User: A tryptophan sits in a loop of this target's binding site, with an aspartate and a lysine close by, and an antibody Fv is modelled against it. The target is an IrrE N-terminal-like domain-containing protein, perhaps one domain of it.
Target sequence: MKFKNAKGEKFDIEFRKPNKRFFGEDCDGYCTAKRVVINPDRTDQTQLNTIIHEVAHAFFWDKKEYEIKRYADTMSRLLYNELKWRKSIDKSKEK
Starting antibody, VH then VL: VH: QVQLKESGPGLVQPSQTLSLTCTVSGFDLEYYGVNWVRQATGRGLEWMGGVNRDGIKAYNSALKSRLTITRDTSKSQVFLKMHSLQSEDTATYYCARGRGYSSHTINAMDAWGQGTTVTVSS VL: DIQMTQSPASLSASLGETVTIECRASEDIDDFLAWYQQKPGKSPQLLIYNADVLGTGVPSRFSGSGSGTQYSLKINSLQSEDVASYFCQHAVGIHQTFGGGTKLELK

In silico complex, binder last:
């Protein structure tokens, strides 16, 4: 999955467990200069929050962590809790 | 404008403690990490340690027992103390800004100070 | 600790040539690799981070490539101002290490 920030810089979004040697066991995700990594071993609500959080870092690199966190917490609450947005389930993979 | 400047004594005696200050401007230590790197004359670069934007420290394992890095974000300063100096600690010492990931690690150094030369006389 | 092995230790090349410098990590570093240029008497400057992302203001004749344990810095169309030492660095975690450096000279 790919996106560009406001400067047109390209990013990949990858769903994989962060390397625990570098990030430890409790990392939900991170953002680098070229990718956003989202830990898939989290709830859908946590993954939504983390996606918003790390993509916001890709757009607003020099904002403080608390500003990004408040933005992500607000957006995930509005989308997940208030508007009931949910991840689509691929029914072809159910058994 | 992003600037880093190292300051401290140029000459130190063996077994003494080195104290260096990195004064930064044009950026906030709460957004960027700072690393210390040294280079003996005609030699390669050695990462000594650093402090990330959350205040988490990391040290080169070979230096960890005698090295302390601290910071004062309100003064825009990062400090290095290194005990038990020897002649092989003679080098140019740099501080450098880390270009961050979202908060977890010290990163590639996208701005460097001019360096300060420290000589450990025997 | 992750060890960074850089090769060659030195090289000579002519203006306009393409040169490649190699960097090998002792384990997978997940593209957390940077390249630096240090001109004589100057501080190092960032060229490339995350293996292949150019730093701000870096000429496009510089490029990075690789993954896992093997990485390369390429200089197309060598210029006289490219005479410098080049260093790779493992750029994440608590075990940050520079390669031994490559000194580039003109023939």
């Amino acid at each position: 999955m790919k996106f560009k920030n406001a400067k047109g810089e390209k990013f990949d979004i990858e769903f994989r467990k962060p390397n625990k040697r570098f990030f430890g066991e409790d990392c939900d995700g991170y953002c680098t200069a070229k990718r956003v990594v989202i830990n898939p071993d989290r709830t859908d609500q946590t993954q939504l929050n983390t996606i918003i959080h790390e993509v916001a870092h890709a757009f607003f690199w020099d904002k403080k962590e608390y500003e990004i966190k408040r933005y992500a917490d607000t957006m995930s609450r509005l989308l997940y809790n208030e508007l009931k947005w949910r991840k689509s389930i691929d029914k072809s993979k159910e058994k | 404008q992003v600037q880093l400047k190292e300051s401290g004594p140029g000459l130190v005696q063996p077994s003494q403690t080195l104290s260096l200050t990195c004064t930064v401007s044009g950026f906030d230590l709460e957004y960027y990490g700072v690393n210390w790197v040294r280079q003996a004359t005609g030699r390669g670069l050695e990462w000594m340690g650093g402090v990330n934007r959350d205040g988490i420290k990391a040290y080169n394992s070979a230096l960890k027992s005698r090295l302390t890095i601290t910071r004062d974000t309100s003064k825009s300063q990062v400090f290095l103390k290194m005990h038990s100096l020897q002649s092989e600690d003679t080098a140019t010492y740099y501080c450098a800004r880390g270009r961050g990931y979202s908060s977890h690690t010290i990163n590639a150094m996208d701005a460097w100070g001019q360096g300060t030369t420290v000589t450990v006389s025997s | 600790d992750i060890q960074m092995t850089q090769s060659p230790a030195s090289l000579s090349a002519s203006l306009g040539e393409t040169v490649t410098i190699e960097c090998r990590a002792s384990e997978d570093i997940d593209d957390f690799l940077a390249w630096y240029q240090q001109k004589p008497g100057k501080s190092p400057q960032l060229l490339i981070y995350n293996a292949d992302v150019l730093g701000t203001g870096v000429p496009s004749r510089f490029s990075g490539s690789g993954s896992g344990t093997q990485y390369s810095l390429k200089i197309n169309s060598l210029q006289s101002e490219d005479v410098a030492s080049y260093f790779c660095q493992h750029a994440v975690g608590i075990h940050q290490t520079f390669g031994g450096g490559t000194k580039l000279e003109l023939k």
What does the starting interface look like?

Reply: The tryptophan is W61, next to D62 and near K64. I prefix antibody residues with HC or LC, numbered sequentially along each chain; residues without a prefix belong to the target. HC reaches the W61 loop through CDR-H1, where E30 forms a salt bridge with K64 and Y31 lies against D62 and K64. LC covers a basic and aromatic patch. LC D30 pairs with R16 and R35, LC D31 with K34 and R35, LC D52 with K34 and LC E27 with R21, while LC F32 rests on F23, Y30 and T32. All of this is computed, not measured: structures come from a prediction model, and each outcome reflects how that model scores the variant's interface.

User: Take HC Y31 in CDR-H1. What does Y to F at position 31 do?

Reply: The mutant is level with the parent by the score, so the parent stays. The new F keeps the contacts with D62 and K64, and only the hydroxyl is gone. That hydroxyl made no modelled hydrogen bond to the target, which probably explains why its loss costs so little.

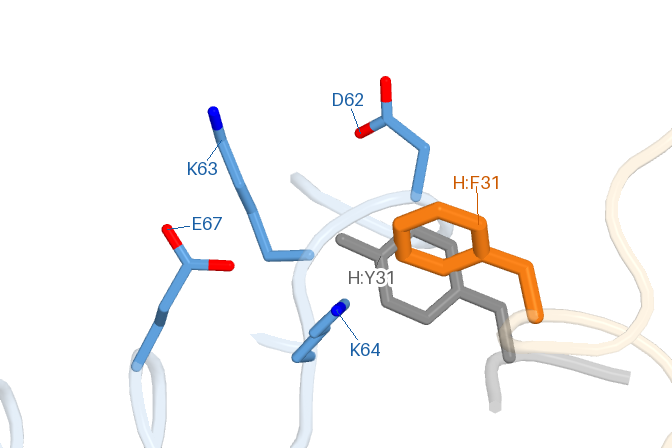
HC Y31F beside D62, K63, K64 and E67, with the old side chain gray, the new one orange and the target's residues blue. Dashes in these pictures mark polar contacts in a single prediction; the description keeps to bonds found in a majority of the models.

User: Now two replacements together: S to P at position 103 of HC, in CDR-H3, and V to I at position 53 of LC, in CDR-L2. S103 makes only marginal contact with E65, and V53 touches A33 and K34.

Reply: This mutant is superior by the score and becomes the new parent. HC P103 now rests against E65. LC I53 stays on K34 but loses its contact with A33. Extra nonpolar bulk at both positions may help, but the two came together, so neither can be credited alone.

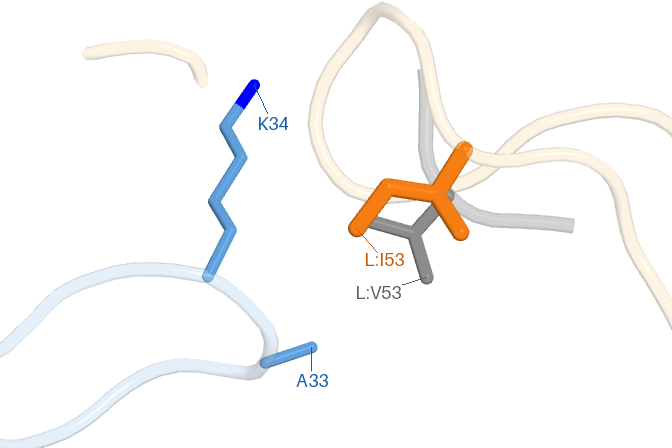
LC V53I beside A33 and K34.

User: LC F32 in CDR-L1 sits among F23, Y30 and T32. What about Y to replace F at position 32?

Reply: By the score it is inferior, and the parent is kept. The new Y touches F22, Y30 and T32 and gains a hydrogen bond to Y30, but it gives up F23, and neighbouring LC D31 loses its packing against K34. A plausible reading is that a polar hydroxyl suits this aromatic pocket less well than a plain ring, even with a hydrogen bond to show for it.

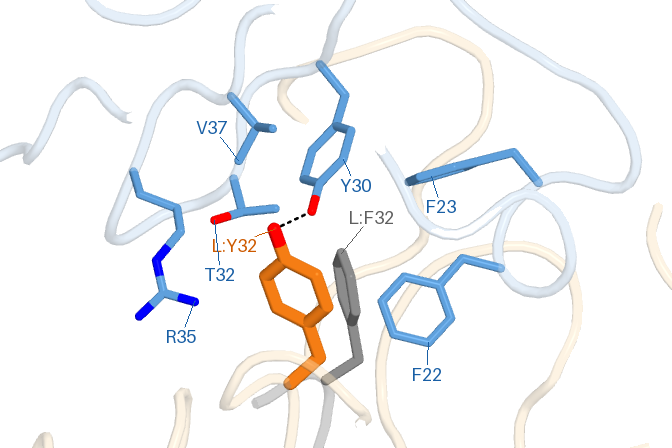
LC F32Y among F22, F23, Y30, T32 and R35.

User: HC A108 lies late in CDR-H3 and has no steady contact with the target. Does A to G at position 108 matter?

Reply: It does: the mutant is far superior by the score and becomes the parent. G108 touches nothing on the target either, so any effect must be indirect. Elsewhere in CDR-H3, HC R99 gains a hydrogen bond to the backbone of W61, HC Y101 reaches F11 and HC S102 hydrogen-bonds to E54. In exchange, HC Y32 and HC R53 lose their contacts with W61. Glycine's lack of a side chain may let the loop settle differently, though the contacts don't prove it.

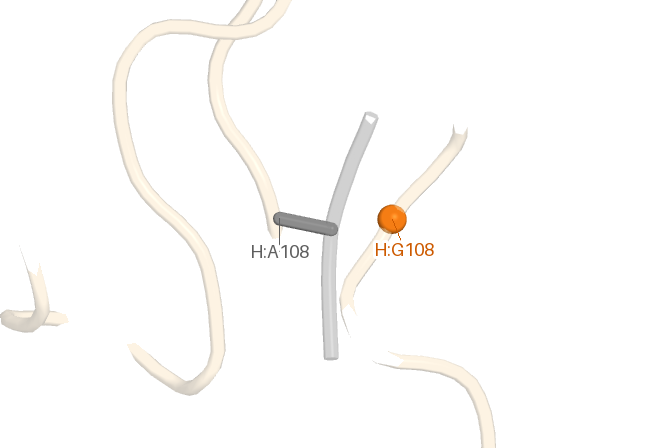
HC A108G, with no target residue close enough to be drawn.

User: Next, three replacements at once: Y to H at position 31 of HC, N to E at position 50 of LC in CDR-L2, and G to M at position 93 of LC in CDR-L3. N50 lies on K34 and its backbone hydrogen-bonds there, while G93 is only near F22.

Reply: The triple mutant is superior by the score and is carried forward as the parent. HC H31 hydrogen-bonds to D62 but no longer touches K64. LC E50 changes most: it keeps the backbone bond to K34 and adds a salt bridge with R35, plus hydrogen bonds to T32 and to the backbone of A33. LC M93 has no steady contact. An acid facing K34 and R35 makes sense by charge, but this mutant cannot separate its share from the other two.

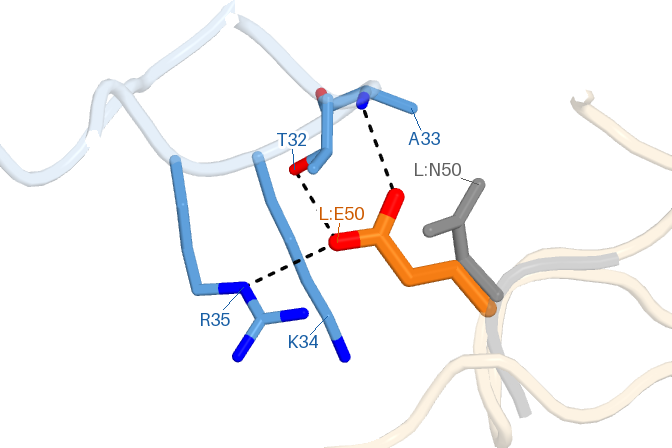
LC N50E beside T32, A33, K34 and R35.

User: Then R to V at position 99 of HC, in CDR-H3, with V to P at position 92 of LC, in CDR-L3. R99 holds W61 by packing and by a hydrogen bond to its backbone; V92 touches F22 and F23.

Reply: Far inferior by the score; the parent is unchanged. HC V99 still lies against W61 but cannot make the hydrogen bond, and LC P92 keeps F22 while losing F23. HC S102 also loses its backbone pairing with C31. Each replacement gives up a contact, so the pair leaves the blame shared.

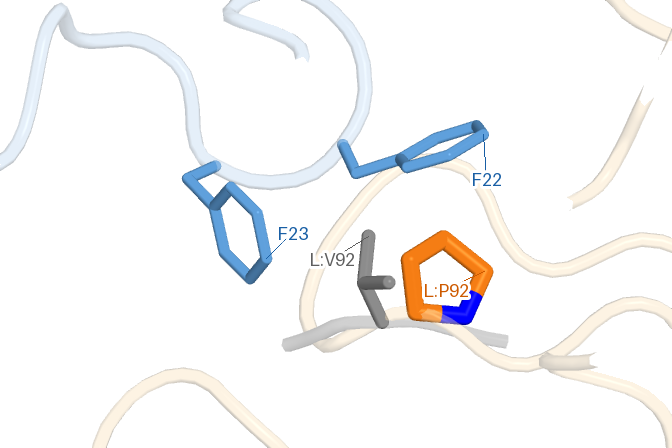
LC V92P beside F22 and F23.

User: What if V to P at position 92 of LC is combined instead with E to N at position 50 of LC?

Reply: That mutant is also far inferior by the score, and the parent stays. LC N50 keeps its packing on K34 and the backbone bond there, but loses the salt bridge with R35 and the hydrogen bonds to T32 and the backbone of A33. LC P92 again loses F23. Removing a negative charge from beside two basic residues probably hurts, yet P92 may account for part or all of the drop.

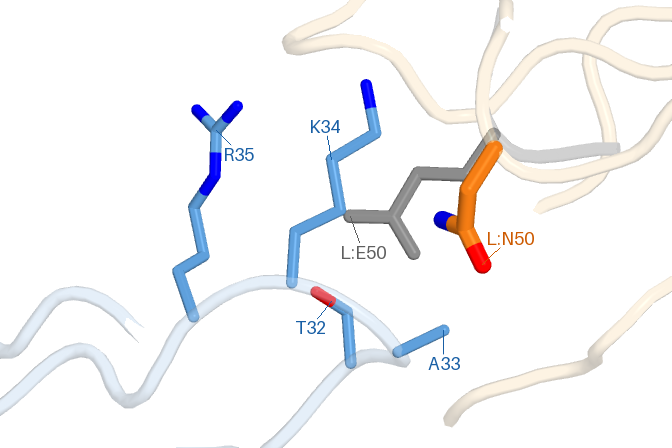
LC E50N beside T32, A33, K34 and R35.

User: Try two changes of charge in LC: D to Y at position 30 and E to K at position 50. D30 pairs with R16 and R35 and also hydrogen-bonds to Y30.

Reply: The result is far inferior by the score, so nothing is carried forward. LC Y30 leaves both arginines and turns to F22 and F23. LC K50 keeps its bonds to K34 and the backbone of A33 but loses the salt bridge with R35. Together the replacements strip negative charge from a strongly basic patch and add a positive one, a likely source of repulsion. Their separate shares are unknown.

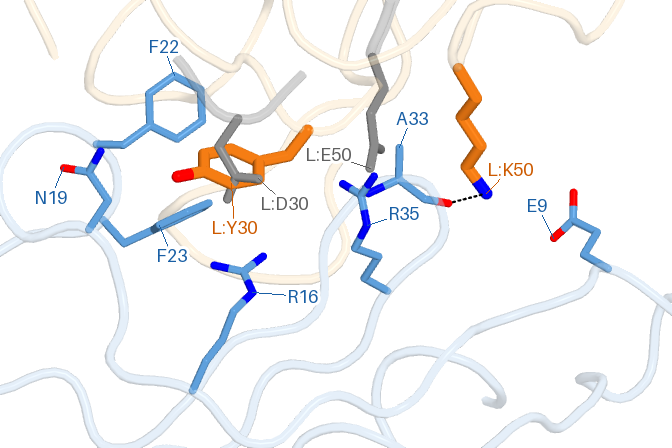
LC D30Y and E50K near R16, F22, F23, A33 and R35.

User: Another triple: H to K at position 31 of HC, T to S at position 105 of HC in CDR-H3, and E to W at position 27 of LC in CDR-L1. T105 touches F23 and Y30 and hydrogen-bonds to the backbone of C31; E27 pairs with R21.

Reply: It is inferior by the score, and the parent holds. HC K31 gains a salt bridge with D62. HC S105 keeps the bond to C31 but swaps F23 and Y30 for T32, and LC W27 loses the salt bridge with R21. The gain at D62 evidently does not make up for the rest, though which replacement costs most stays open.

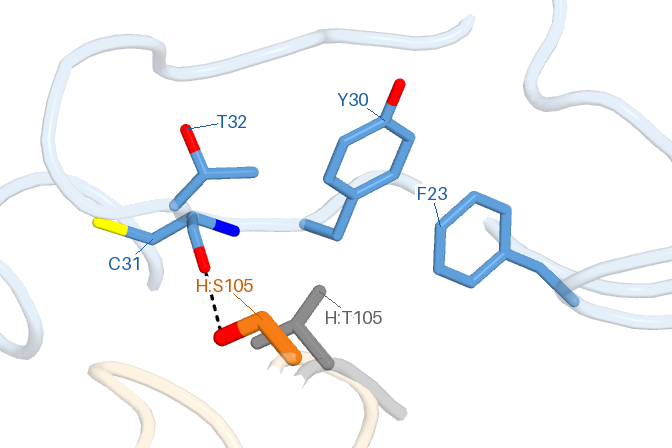
HC T105S beside F23, Y30, C31 and T32.

User: And HC position 31 alone, H back to Y?

Reply: Parent and mutant are level by the score, so H31 stays. Y31 gives up the hydrogen bond to D62 and regains contact with K64. One modest contact seems to stand in for the other, in keeping with the earlier F result.

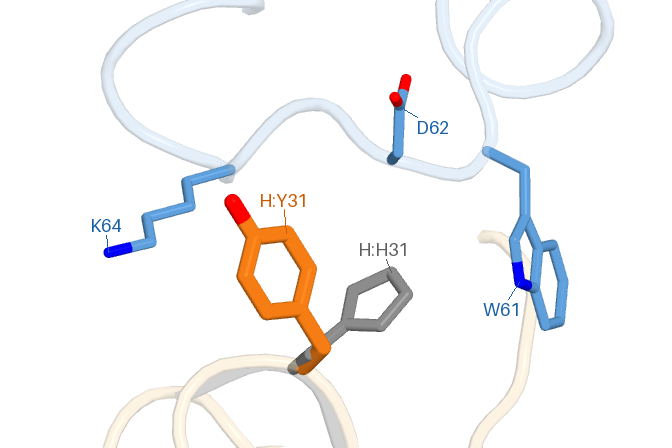
HC H31Y beside W61, D62 and K64.

User: HC G100 in CDR-H3 comes close to W61 without firm contact. What does G to D at position 100 do?

Reply: By the score the mutant is inferior; the parent remains. D100 finds no steady partner on the target, while neighbouring HC R99 loses its hydrogen bond to W61 and HC S102 its packing on Y30. A charged side chain with nothing to pair with may unsettle the loop here.

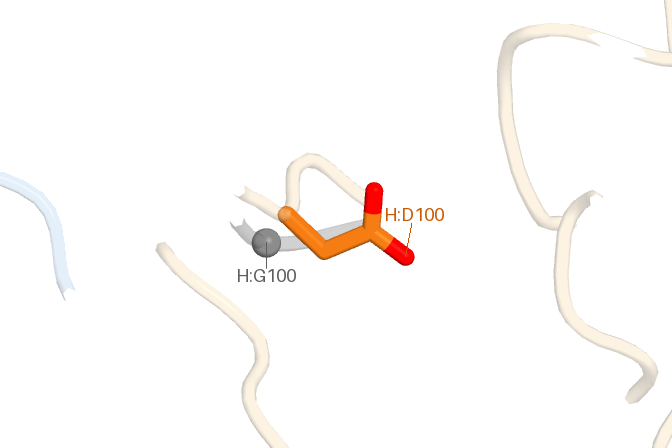
HC G100D, with no target residue close enough to be drawn.

User: HC E30 forms the salt bridge with K64. Would E to D at position 30 change much?

Reply: Not by the score, which puts the two level; the parent is kept. D30 holds the salt bridge and also packs against K64, while HC H31 shifts its hydrogen bond to the backbone of D62. Keeping the negative charge is probably what matters.

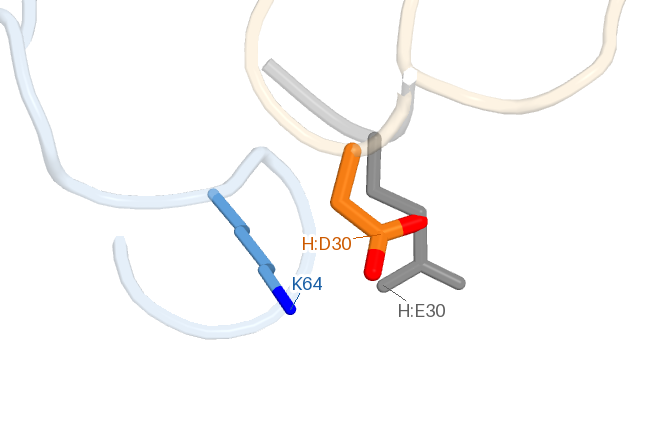
HC E30D beside K64.

User: HC P103 now rests on E65. What if P goes back to S at position 103?

Reply: Again the mutant is level with the parent by the score, and P103 stays. S103 loses the contact with E65, so that contact seems to carry little weight in this background.

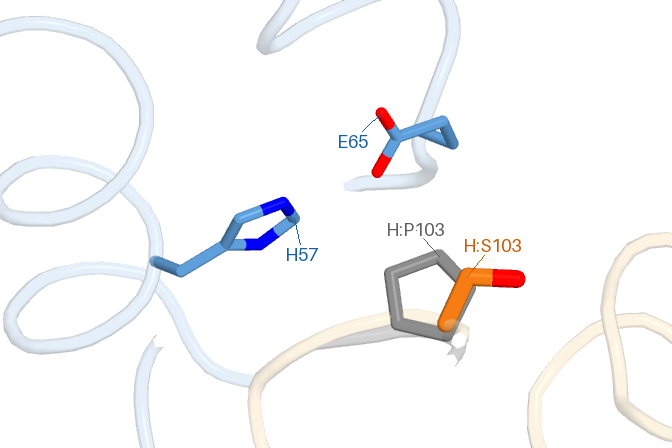
HC P103S beside H57 and E65.

User: Now G to T at position 100 of HC, together with F to Y at position 32 of LC.

Reply: This pair is far inferior by the score, and the parent stands. LC Y32 keeps every contact F32 had and adds a hydrogen bond to Y30, so its own contacts don't explain the fall. HC T100 gains nothing on W61, and HC R99 again loses its bond there. Both positions also did worse when changed alone, to D and to Y.

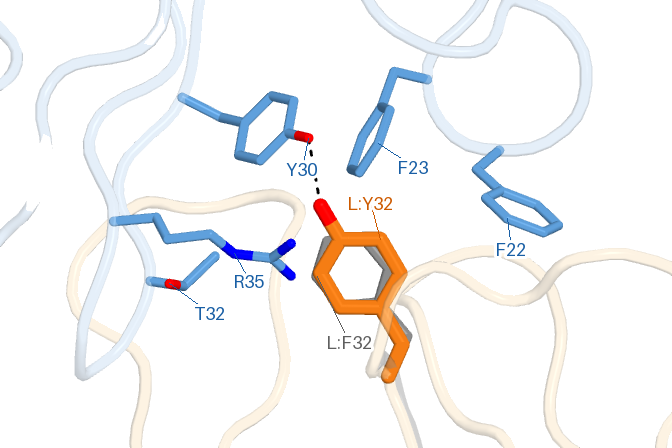
LC F32Y among F22, F23, Y30, T32 and R35.

User: HC S102 in CDR-H3 pairs with C31 through its backbone, hydrogen-bonds to E54 and touches Y30. Consider S to V there, with I to K at position 94 of LC, which rests on F22.

Reply: The mutant is inferior by the score and is not adopted. HC V102 loses all of those contacts and only comes near H57, and LC K94 leaves F22. Valine cannot hydrogen-bond through its side chain, and a charged lysine is a poor match for a phenylalanine, but the two effects are not separated.

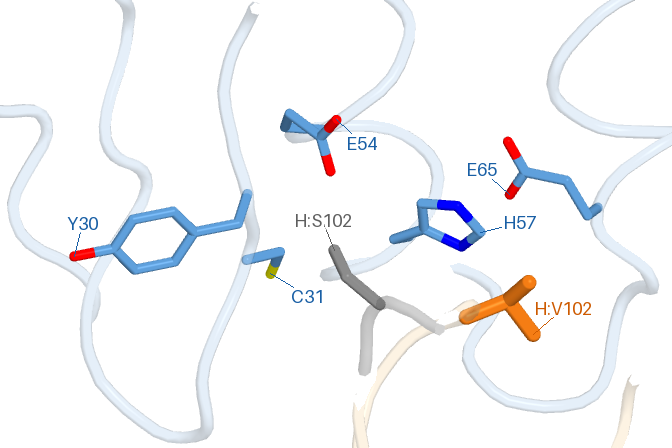
HC S102V near Y30, C31, E54, H57 and E65.

User: What about T to D at position 105 of HC?

Reply: Far inferior by the score; the parent is retained. D105 loses F23, Y30 and the bond to the backbone of C31, and gains no steady contact. A negative charge likely fits poorly beside these aromatic rings.

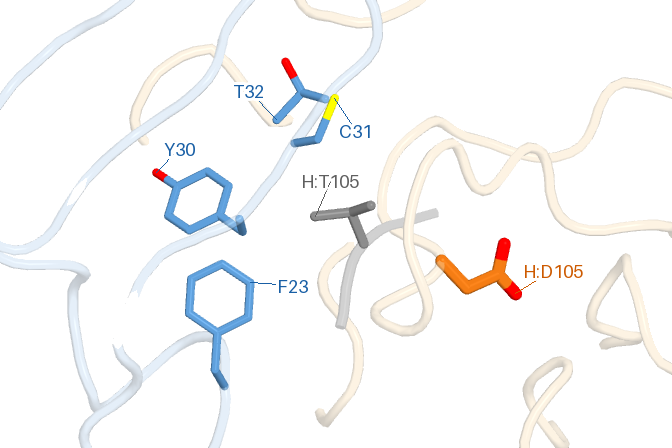
HC T105D beside F23, Y30, C31 and T32.

User: And S to Y at position 102 of HC, on its own?

Reply: Inferior by the score, so the parent stays as it is. Y102 moves to H57 and E65, with a hydrogen bond to the backbone of E65, but loses Y30, C31 and E54. The larger side chain probably cannot fit where serine did.

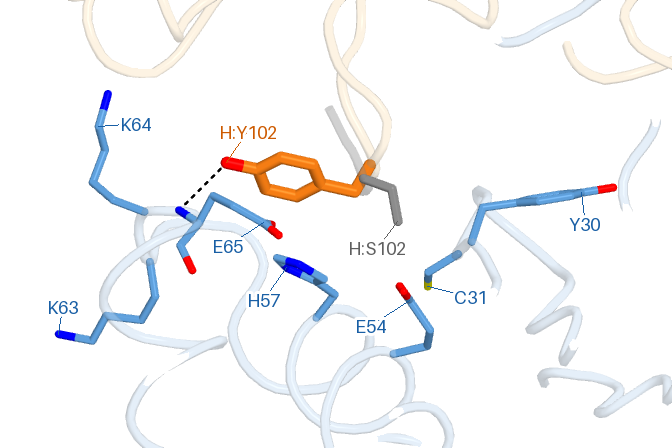
HC S102Y near Y30, C31, E54, H57 and E65.

User: Which design is best overall, then?

Reply: The parent that came out of the triple mutant with H31, E50 and M93. It also carries HC P103, HC G108 and LC I53, and is far superior to the starting antibody by the score.
Final antibody, VH then VL: VH: QVQLKESGPGLVQPSQTLSLTCTVSGFDLEHYGVNWVRQATGRGLEWMGGVNRDGIKAYNSALKSRLTITRDTSKSQVFLKMHSLQSEDTATYYCARGRGYSPHTINGMDAWGQGTTVTVSS VL: DIQMTQSPASLSASLGETVTIECRASEDIDDFLAWYQQKPGKSPQLLIYEADILGTGVPSRFSGSGSGTQYSLKINSLQSEDVASYFCQHAVMIHQTFGGGTKLELK

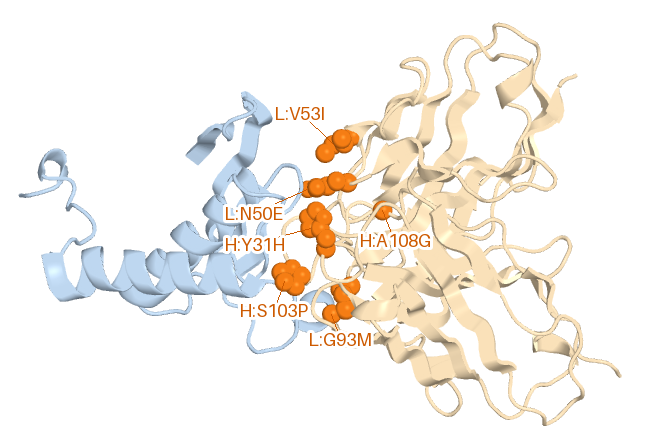
The whole final complex, target pale blue and antibody pale orange, with the side chains that differ from the start as orange spheres.

User: So what does this target want from a binder?

Reply: The predictions favor acids on LC facing the basic patch: D30 for R16 and R35, D31 and D52 for K34, E27 for R21, and E50 for R35. The evidence at 27, 30 and 50 comes only from combined replacements, and 31 and 52 were never varied. Beside that patch, LC 32 favors phenylalanine over tyrosine, and LC 92 favors valine against F22 and F23, since proline appears only in far inferior pairs.

In CDR-H3, the predictions favor a small serine at 102, threonine at 105 and glycine at 100 and 108. Aspartate is best avoided at 100 and 105, and tyrosine at 102. HC R99 is worth keeping for W61, though its only replacement was paired with P92. CDR-H1 is more forgiving: position 30 accepts either acid for K64, and 31 accepts Y, F or H near D62. At HC 103, proline and serine score alike in the final background. Whether any of these antibodies really binds remains unknown.